Fitting a nanobody to a plasmid maintenance system killer protein

The chemical problem at this site on the bacterial plasmid maintenance system killer protein is a mixed surface. Leucines and alanines on a helix lie beside an aspartate and an isoleucine-proline-proline stretch, with arginines nearby. A binder has to cover the nonpolar parts while finding partners for the charges and backbone groups among them. All structures and binding effects here are computational predictions, with no experimental measurement behind them.

The target sequence is: MIRSFEDDDTEKVWDRKFVKGIGPELSKSAYKKLLLIDAATDINDLRIPPGNRLEKLVGDREGQHSIRINDQYRVCFIWKDGGADDVEICDYH

The starting nanobody is: EVQLVESGGGLVQAGESLRLSCAASGSIGGIVAAGWYRQPPGKQREGVAAIDDDGNIDYAESVKGRFAISKANAKNTVYLQMNSLRPEDTAVYYCKVYMGPRFYWGQGTQVTVSS

Predicted starting complex, target first:
């Protein structure tokens, strides 16, 4: 279950609103990943689909997880108490 | 309502094979992605294998080379072929499927591997 967003752009994608700099294909792909995060009740749910490439992040993002949207973008979030906080579409090469 | 029917478990000797099946019924849609989890006696549930419609497959390190996950979309069924079974593979095995936007769990099937 998604409880909060880190930025307005990610929240707008969740609401299916236009975001400057996020094209329709990226918006649709990101939305599908947000649906997965919202459906999850345990972090290990997000190992399915395996294309999520679920990761626990390190460094500046320690305490966060991510799942893959494509080769360039991931969704980052904090997982606790059966839900996701500070959900954010992140640019990762 | 979606229901998952797991089958193929049982008691086998070390080195033998089993094939688990997980068939989804009661849904208009298909399985988009699926996985197998297991809970060994007295331990936490752990991931075993996962598969999706984009050709991605993932395995736990302890089962790589011995287990093979597959999906038959026409039958709405996911399989786990388990070869070279070991006593430490003894567990209740659960399938989990994503039939967007929801996940569904199977009820579990016992696999027991004796030495």
């Amino acid at each position: 279950m998604i409880r909060s967003f880190e930025d307005d752009d990610t929240e707008k994608v969740w609401d299916r609103k236009f975001v400057k700099g996020i094209g329709p294909e990226l918006s649709k792909s990101a939305y599908k990943k947000l649906l997965l995060i919202d459906a999850a009740t345990d972090i290990n749910d997000l190992r399915i689909p395996p294309g999520n490439r679920l990761e626990k992040l390190v460094g500046d993002r320690e305490g966060q997880h991510s799942i893959r949207i494509n080769d360039q973008y991931r969704v980052c979030f904090i997982w606790k108490d059966g839900g996701a906080d500070d959900v954010e579409i992140c640019d990762y090469h | 309502e979606v229901q998952l029917v797991e089958s193929g478990g049982g008691l086998v000797q070390a080195g033998e094979s089993l094939r688990l099946s997980c068939a989804a019924s009661g849904s208009i849609g298909g399985i988009v992605a699926a996985g197998w989890y297991r809970q060994p006696p007295g331990k936490q549930r752990e991931g075993v294998a996962a598969i999706d419609d984009d050709g991605n497959i993932d395995y736990a390190e302890s089962v790589k080379g011995r287990f093979a996950i597959s999906k038959a979309n026409a039958k709405n069924t996911v399989y786990l072929q388990m070869n070279s079974l070991r006593p430490e593979d003894t567990a209740v095995y659960y399938c989990k499927v994503y039939m967007g936007p929801r996940f569904y769990w199977g009820q579990g099937t016992q696999v027991t591997v004796s030495s």

Numbering runs sequentially along each chain, without an antibody scheme, and every swap is in the nanobody. At the outset, its A33, A50, D52, N56 and D58 gather around the target's P49, P50 and G51. Framework Y37 packs against target I48 and hydrogen-bonds to the backbone of target N44. From CDR3, K96 pairs with target D45, while Y98 and F103 cover the helical patch. This design is the current lead until another outperforms it.

The first step, K96Q, sharply reduces predicted binding. Lysine both packs against the target's D45 and I48 and forms a salt bridge with D45. With glutamine, no reliable complex emerges, plausibly because the charge pair helps anchor this design.

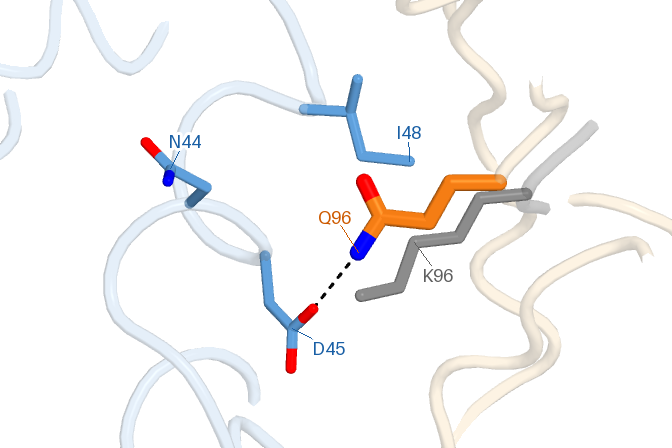
K96Q near target N44, D45 and I48, with the old side chain gray, the new one orange and target residues blue. Only one of the repeated predictions is pictured each time, with dashes for its possible hydrogen bonds; the text goes by what most predictions agree on, which may be fewer bonds.

Combining I51L, K96Q and F103Y is predicted to be beneficial, and the trio becomes the current lead. Position 51 only grazes target P50 either way. Q96 now hydrogen-bonds to target D45 and still rests on I48. Y103 keeps the phenylalanine's packing on target L36, A39, A40, D45 and I48, and adds hydrogen bonds to the backbone of D45 and I48. The new hydroxyl may be what makes glutamine workable, though the three swaps arrive together and share the credit.

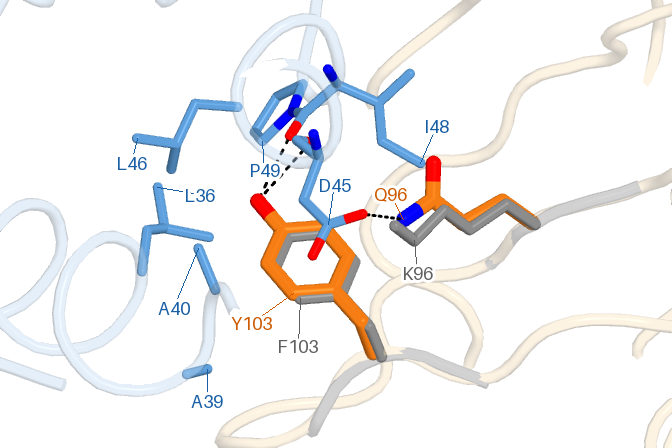
F103Y and K96Q with target L36, A39, A40, D45, I48 and neighbors.

Y103W is expected to hurt badly, and the model cannot settle on a binding position. Tryptophan is still aromatic, but it is bulkier and lacks the hydroxyl, so it probably cannot reproduce tyrosine's fit against the target's helix and backbone.

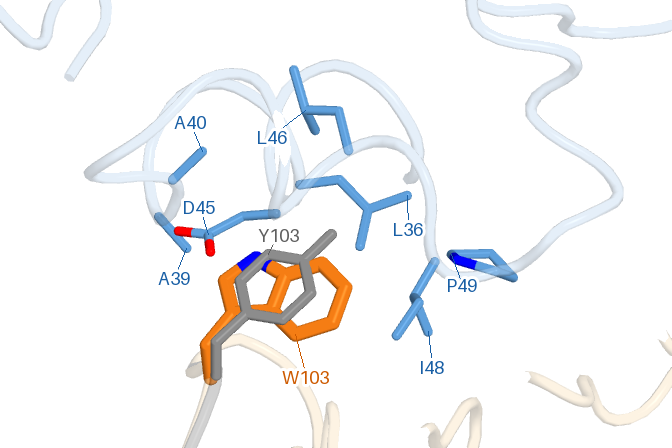
Y103W among target L36, A39, A40, D45 and I48.

With V97I, predicted binding is greatly reduced. Neither side chain touches the target consistently, yet CDR2 loses contacts: N56 leaves target G51, and D58 gives up both target P50 and the salt bridge it makes with target R53 in the current lead. The extra carbon may disturb the nanobody's own packing and shift how it sits.

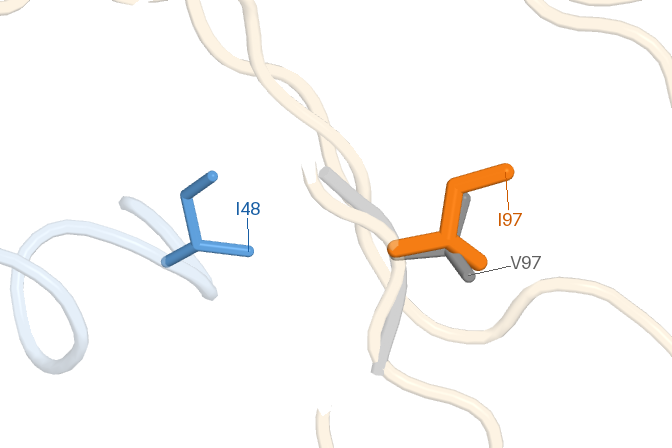
V97I shown with target I48.

Next come D52N, N56D and D58M, which together underperform severely in silico and leave the docking uncertain. In the current lead, D52 lies on target P49 and P50 and hydrogen-bonds to the G51 backbone, while N56 and D58 make polar contacts with target R53. With so much of this network altered at once, no single swap can be blamed.

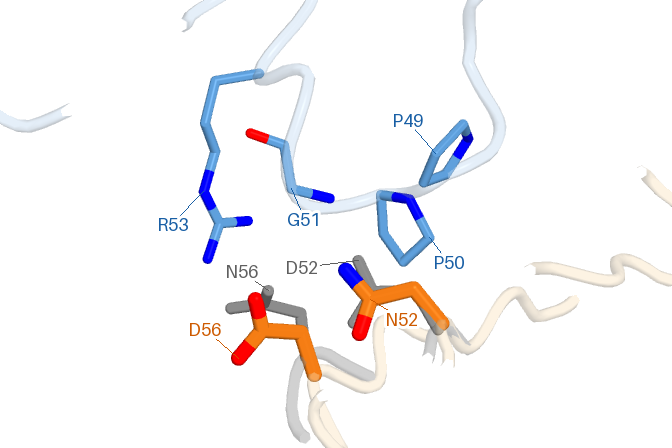
D52N and N56D, laid onto the earlier design's pose, near target P49, P50, G51 and R53.

Pairing A34G with Y103W is predicted to be strongly deleterious, with no dependable binding arrangement. A34 only brushes target I48, and trimming it does not rescue the tryptophan. Since Y103W is already damaging alone, this says little about the glycine.

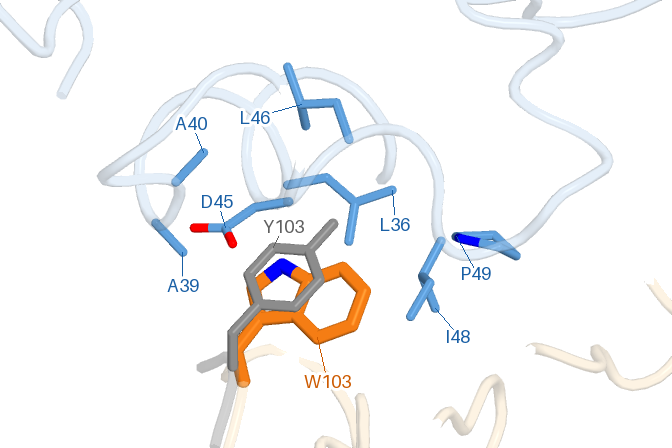
Y103W beside target L36, A39, A40, D45 and I48.

I28T with A33S, both in CDR1, lowers predicted binding steeply and yields no convincing complex. I28 has no lasting target contact, whereas A33 sits against target P49. A hydroxyl may be unwelcome beside that nonpolar ring, but the threonine could equally be altering the loop.

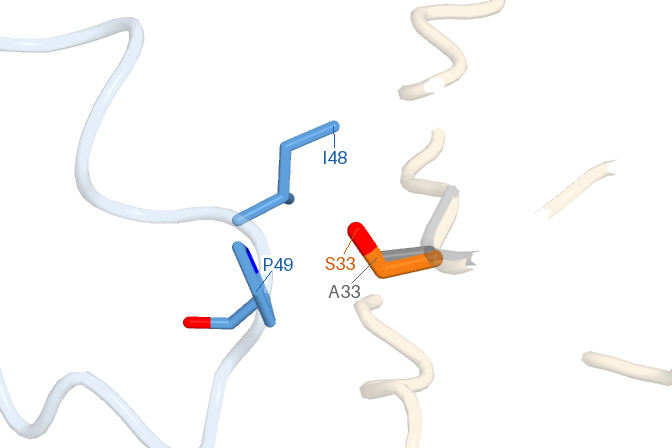
A33S, laid onto the earlier design's pose, next to target I48 and P49.

The charge reversal D58K is expected to help, and it joins the current lead. The contacts do not explain why. The packing on target P50 and the salt bridge to R53 disappear, the lysine ends up near the like-charged target R47, and nanobody Y37 loses its hydrogen bond to target N44. At the least, that salt bridge appears dispensable.

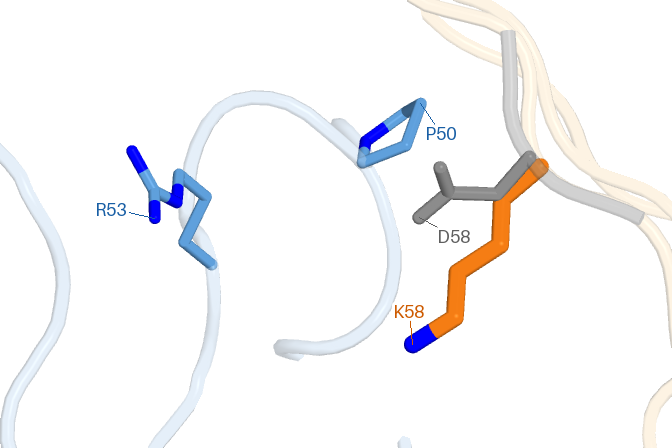
D58K with target P50 and R53.

L51Q plus Y103L underperforms by a wide margin in silico, with no well-defined placement on the target. L51 hardly meets target P50, though a polar replacement could unsettle the nanobody itself. Leucine at 103 gives up both the broad ring and the hydroxyl suited to the target backbone. Either swap could contribute.

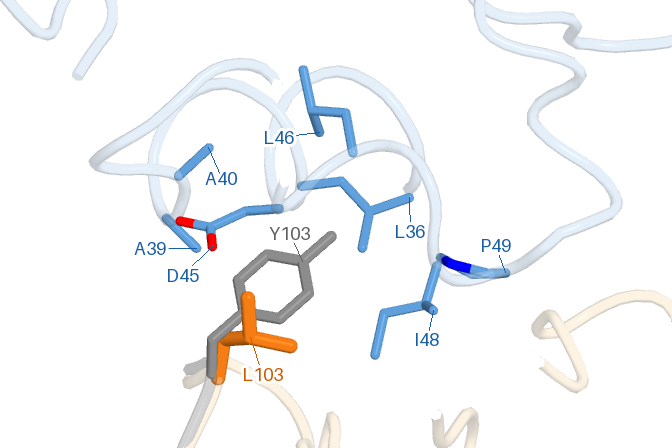
Y103L, laid onto the earlier design's pose, among target L36, A39, A40, D45 and I48.

The reversion Q96K reduces predicted binding, so glutamine stays. Lysine restores the salt bridge with target D45 and still packs on I48, and Y37 regains its hydrogen bond to target N44, so the contacts alone would suggest a gain. Set beside the first step, this shows that the preference at 96 depends on the rest of the nanobody. Perhaps a neutral partner for D45 is easier to accommodate once Y103 is bonded alongside it.

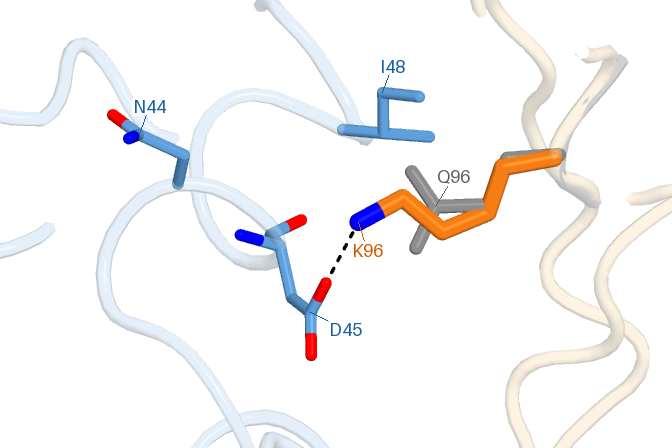
Q96K near target N44, D45 and I48.

D52A is expected to hurt a great deal, and no trustworthy complex is found. Alanine has no side-chain group to bond with the backbone of target G51, and it offers less surface to P49 and P50. This single swap points to D52 as an anchor.

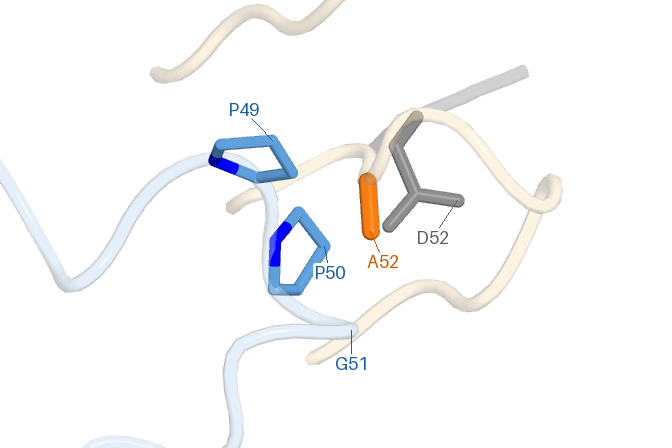
D52A, laid onto the earlier design's pose, beside target P49, P50 and G51.

For Y98K, the prediction is strongly deleterious, with the nanobody's position left unresolved. Tyrosine lies against target L36, and a flexible, charged chain is probably a poor cover for that leucine.

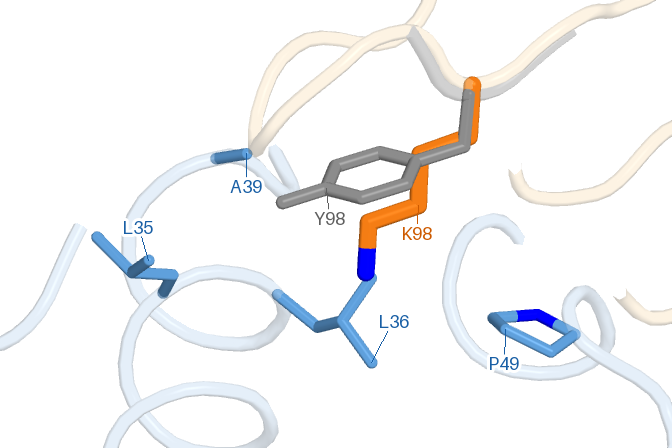
Y98K, laid onto the earlier design's pose, near target L35, L36, A39 and P49.

Y98L also cuts predicted binding heavily. Leucine keeps the contact with target L36 and even adds P49, so lost contacts are not the explanation. Hydrophobicity alone seems insufficient, and the shape of the ring may matter.

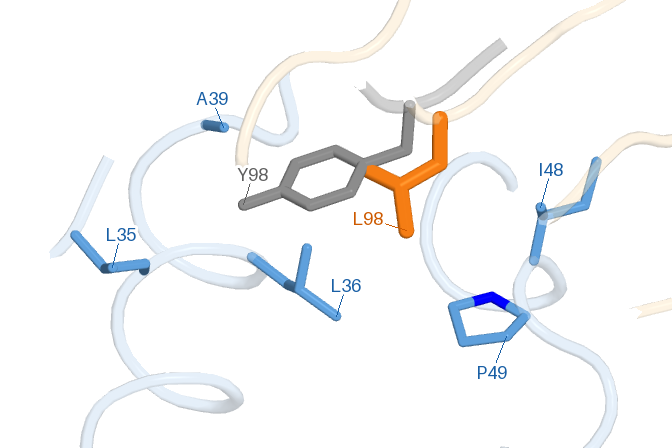
Y98L with target L35, L36, A39, I48 and P49.

Y98I together with Y103N falls far short of the current lead in silico and gives no credible docking. Both rings that cover target L36 are gone, along with the tyrosine's reach to A39, A40, D45 and I48. The two effects cannot be separated here.

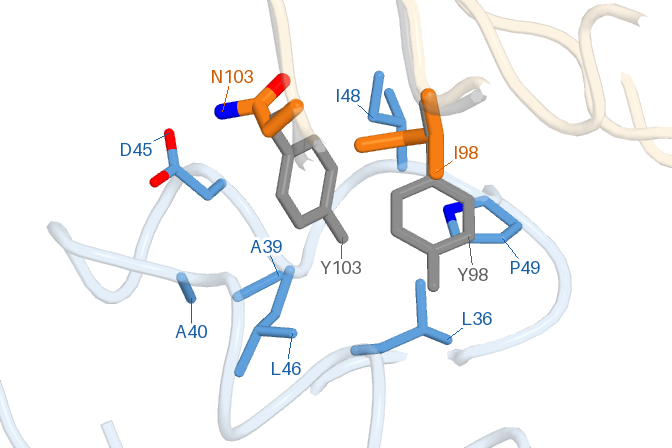
Y103N and Y98I, laid onto the earlier design's pose, around target L36, A39, A40, D45 and I48.

With L51I and P101R, predicted binding is greatly improved, and both enter the current lead. Position 51 returns to its starting isoleucine and still only skims target P50. Where proline just brushed target L35 and A39, arginine packs on L35, presumably through the nonpolar part of its long side chain. K58 also no longer sits close to target R47. Removing the proline may let CDR3 settle better, but neither swap is tested alone.

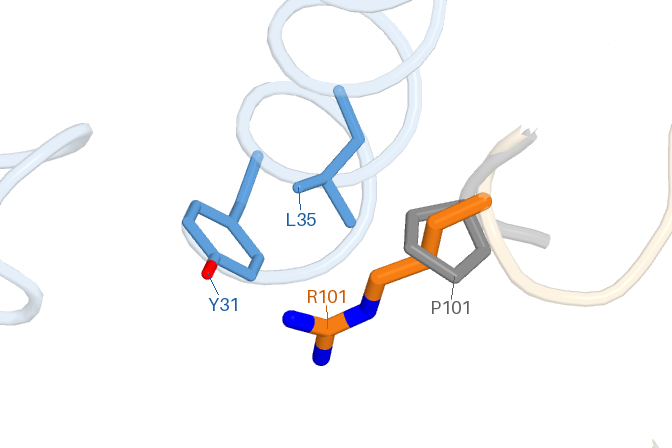
P101R beside target Y31 and L35.

Y103N, now by itself, is predicted to be highly deleterious, and no clear binding mode survives. In the current lead, tyrosine packs on target A39, A40, D45 and I48 and bonds to the backbone of the last two. Asparagine can hydrogen-bond, but it is probably too short to do both jobs.

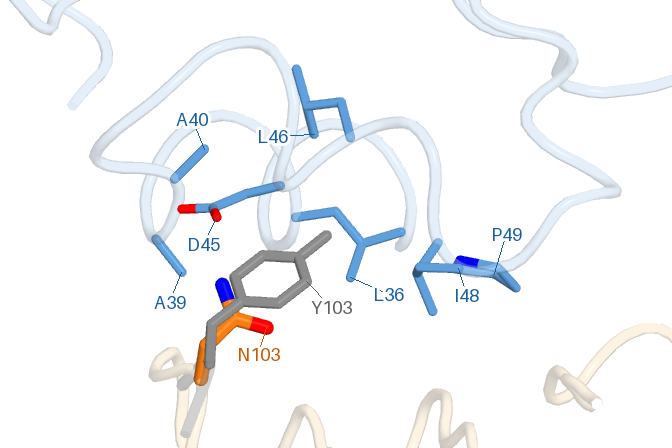
Y103N among target L36, A39, A40, D45 and I48.

D52T is expected to hurt severely, again leaving the complex ill defined. Threonine is polar, but its branched, neutral side chain apparently cannot replace aspartate against target P49, P50 and the G51 backbone, in keeping with the alanine result.

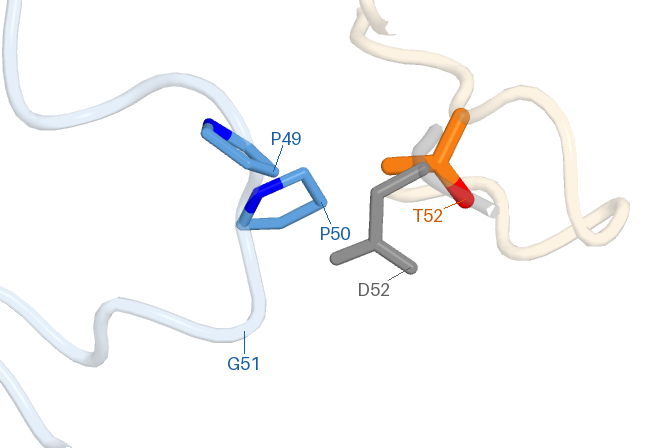
D52T, laid onto the earlier design's pose, beside target P49, P50 and G51.

The best design overall differs from the start by D58K, K96Q, P101R and F103Y. It far outperforms the starting nanobody in silico, and its interface is modelled with confidence.

Its sequence is: EVQLVESGGGLVQAGESLRLSCAASGSIGGIVAAGWYRQPPGKQREGVAAIDDDGNIKYAESVKGRFAISKANAKNTVYLQMNSLRPEDTAVYYCQVYMGRRYYWGQGTQVTVSS

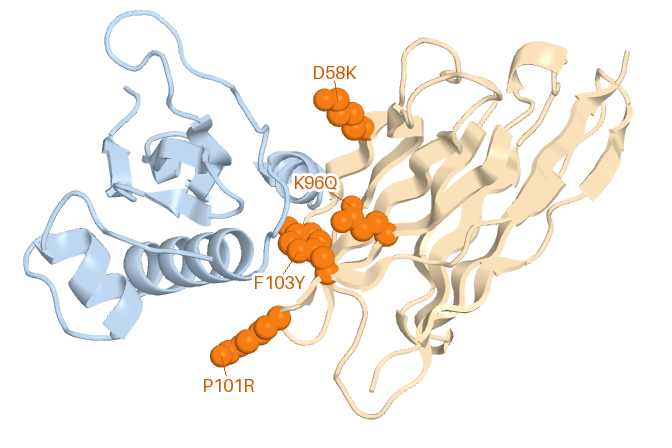
The whole final complex, with the target pale blue, the nanobody pale orange and side chains that differ from the start as orange spheres.

For this target, the predictions favor tyrosine at nanobody position 103, covering target A39, A40 and I48 while bonding to the backbone of D45 and I48. They also favor aspartate at 52 for the target's proline pair and G51 backbone, and tyrosine at 98 over target L36. In that setting, glutamine at 96 is the preferred partner for target D45, and arginine at 101, accompanied by isoleucine at 51, extends the packing to target L35. Nanobody A33, Y37, A50 and N56 complete the cover of the target's I48 to G51 stretch, and lysine is preferred to aspartate at 58 for reasons the contacts leave open. The predictions argue against tryptophan or smaller, nonaromatic residues at 103, lysine or leucine at 98, alanine or threonine at 52, and extra bulk at 97. They also caution against assuming that a salt bridge is an improvement, since the best design gives up those to both target D45 and R53.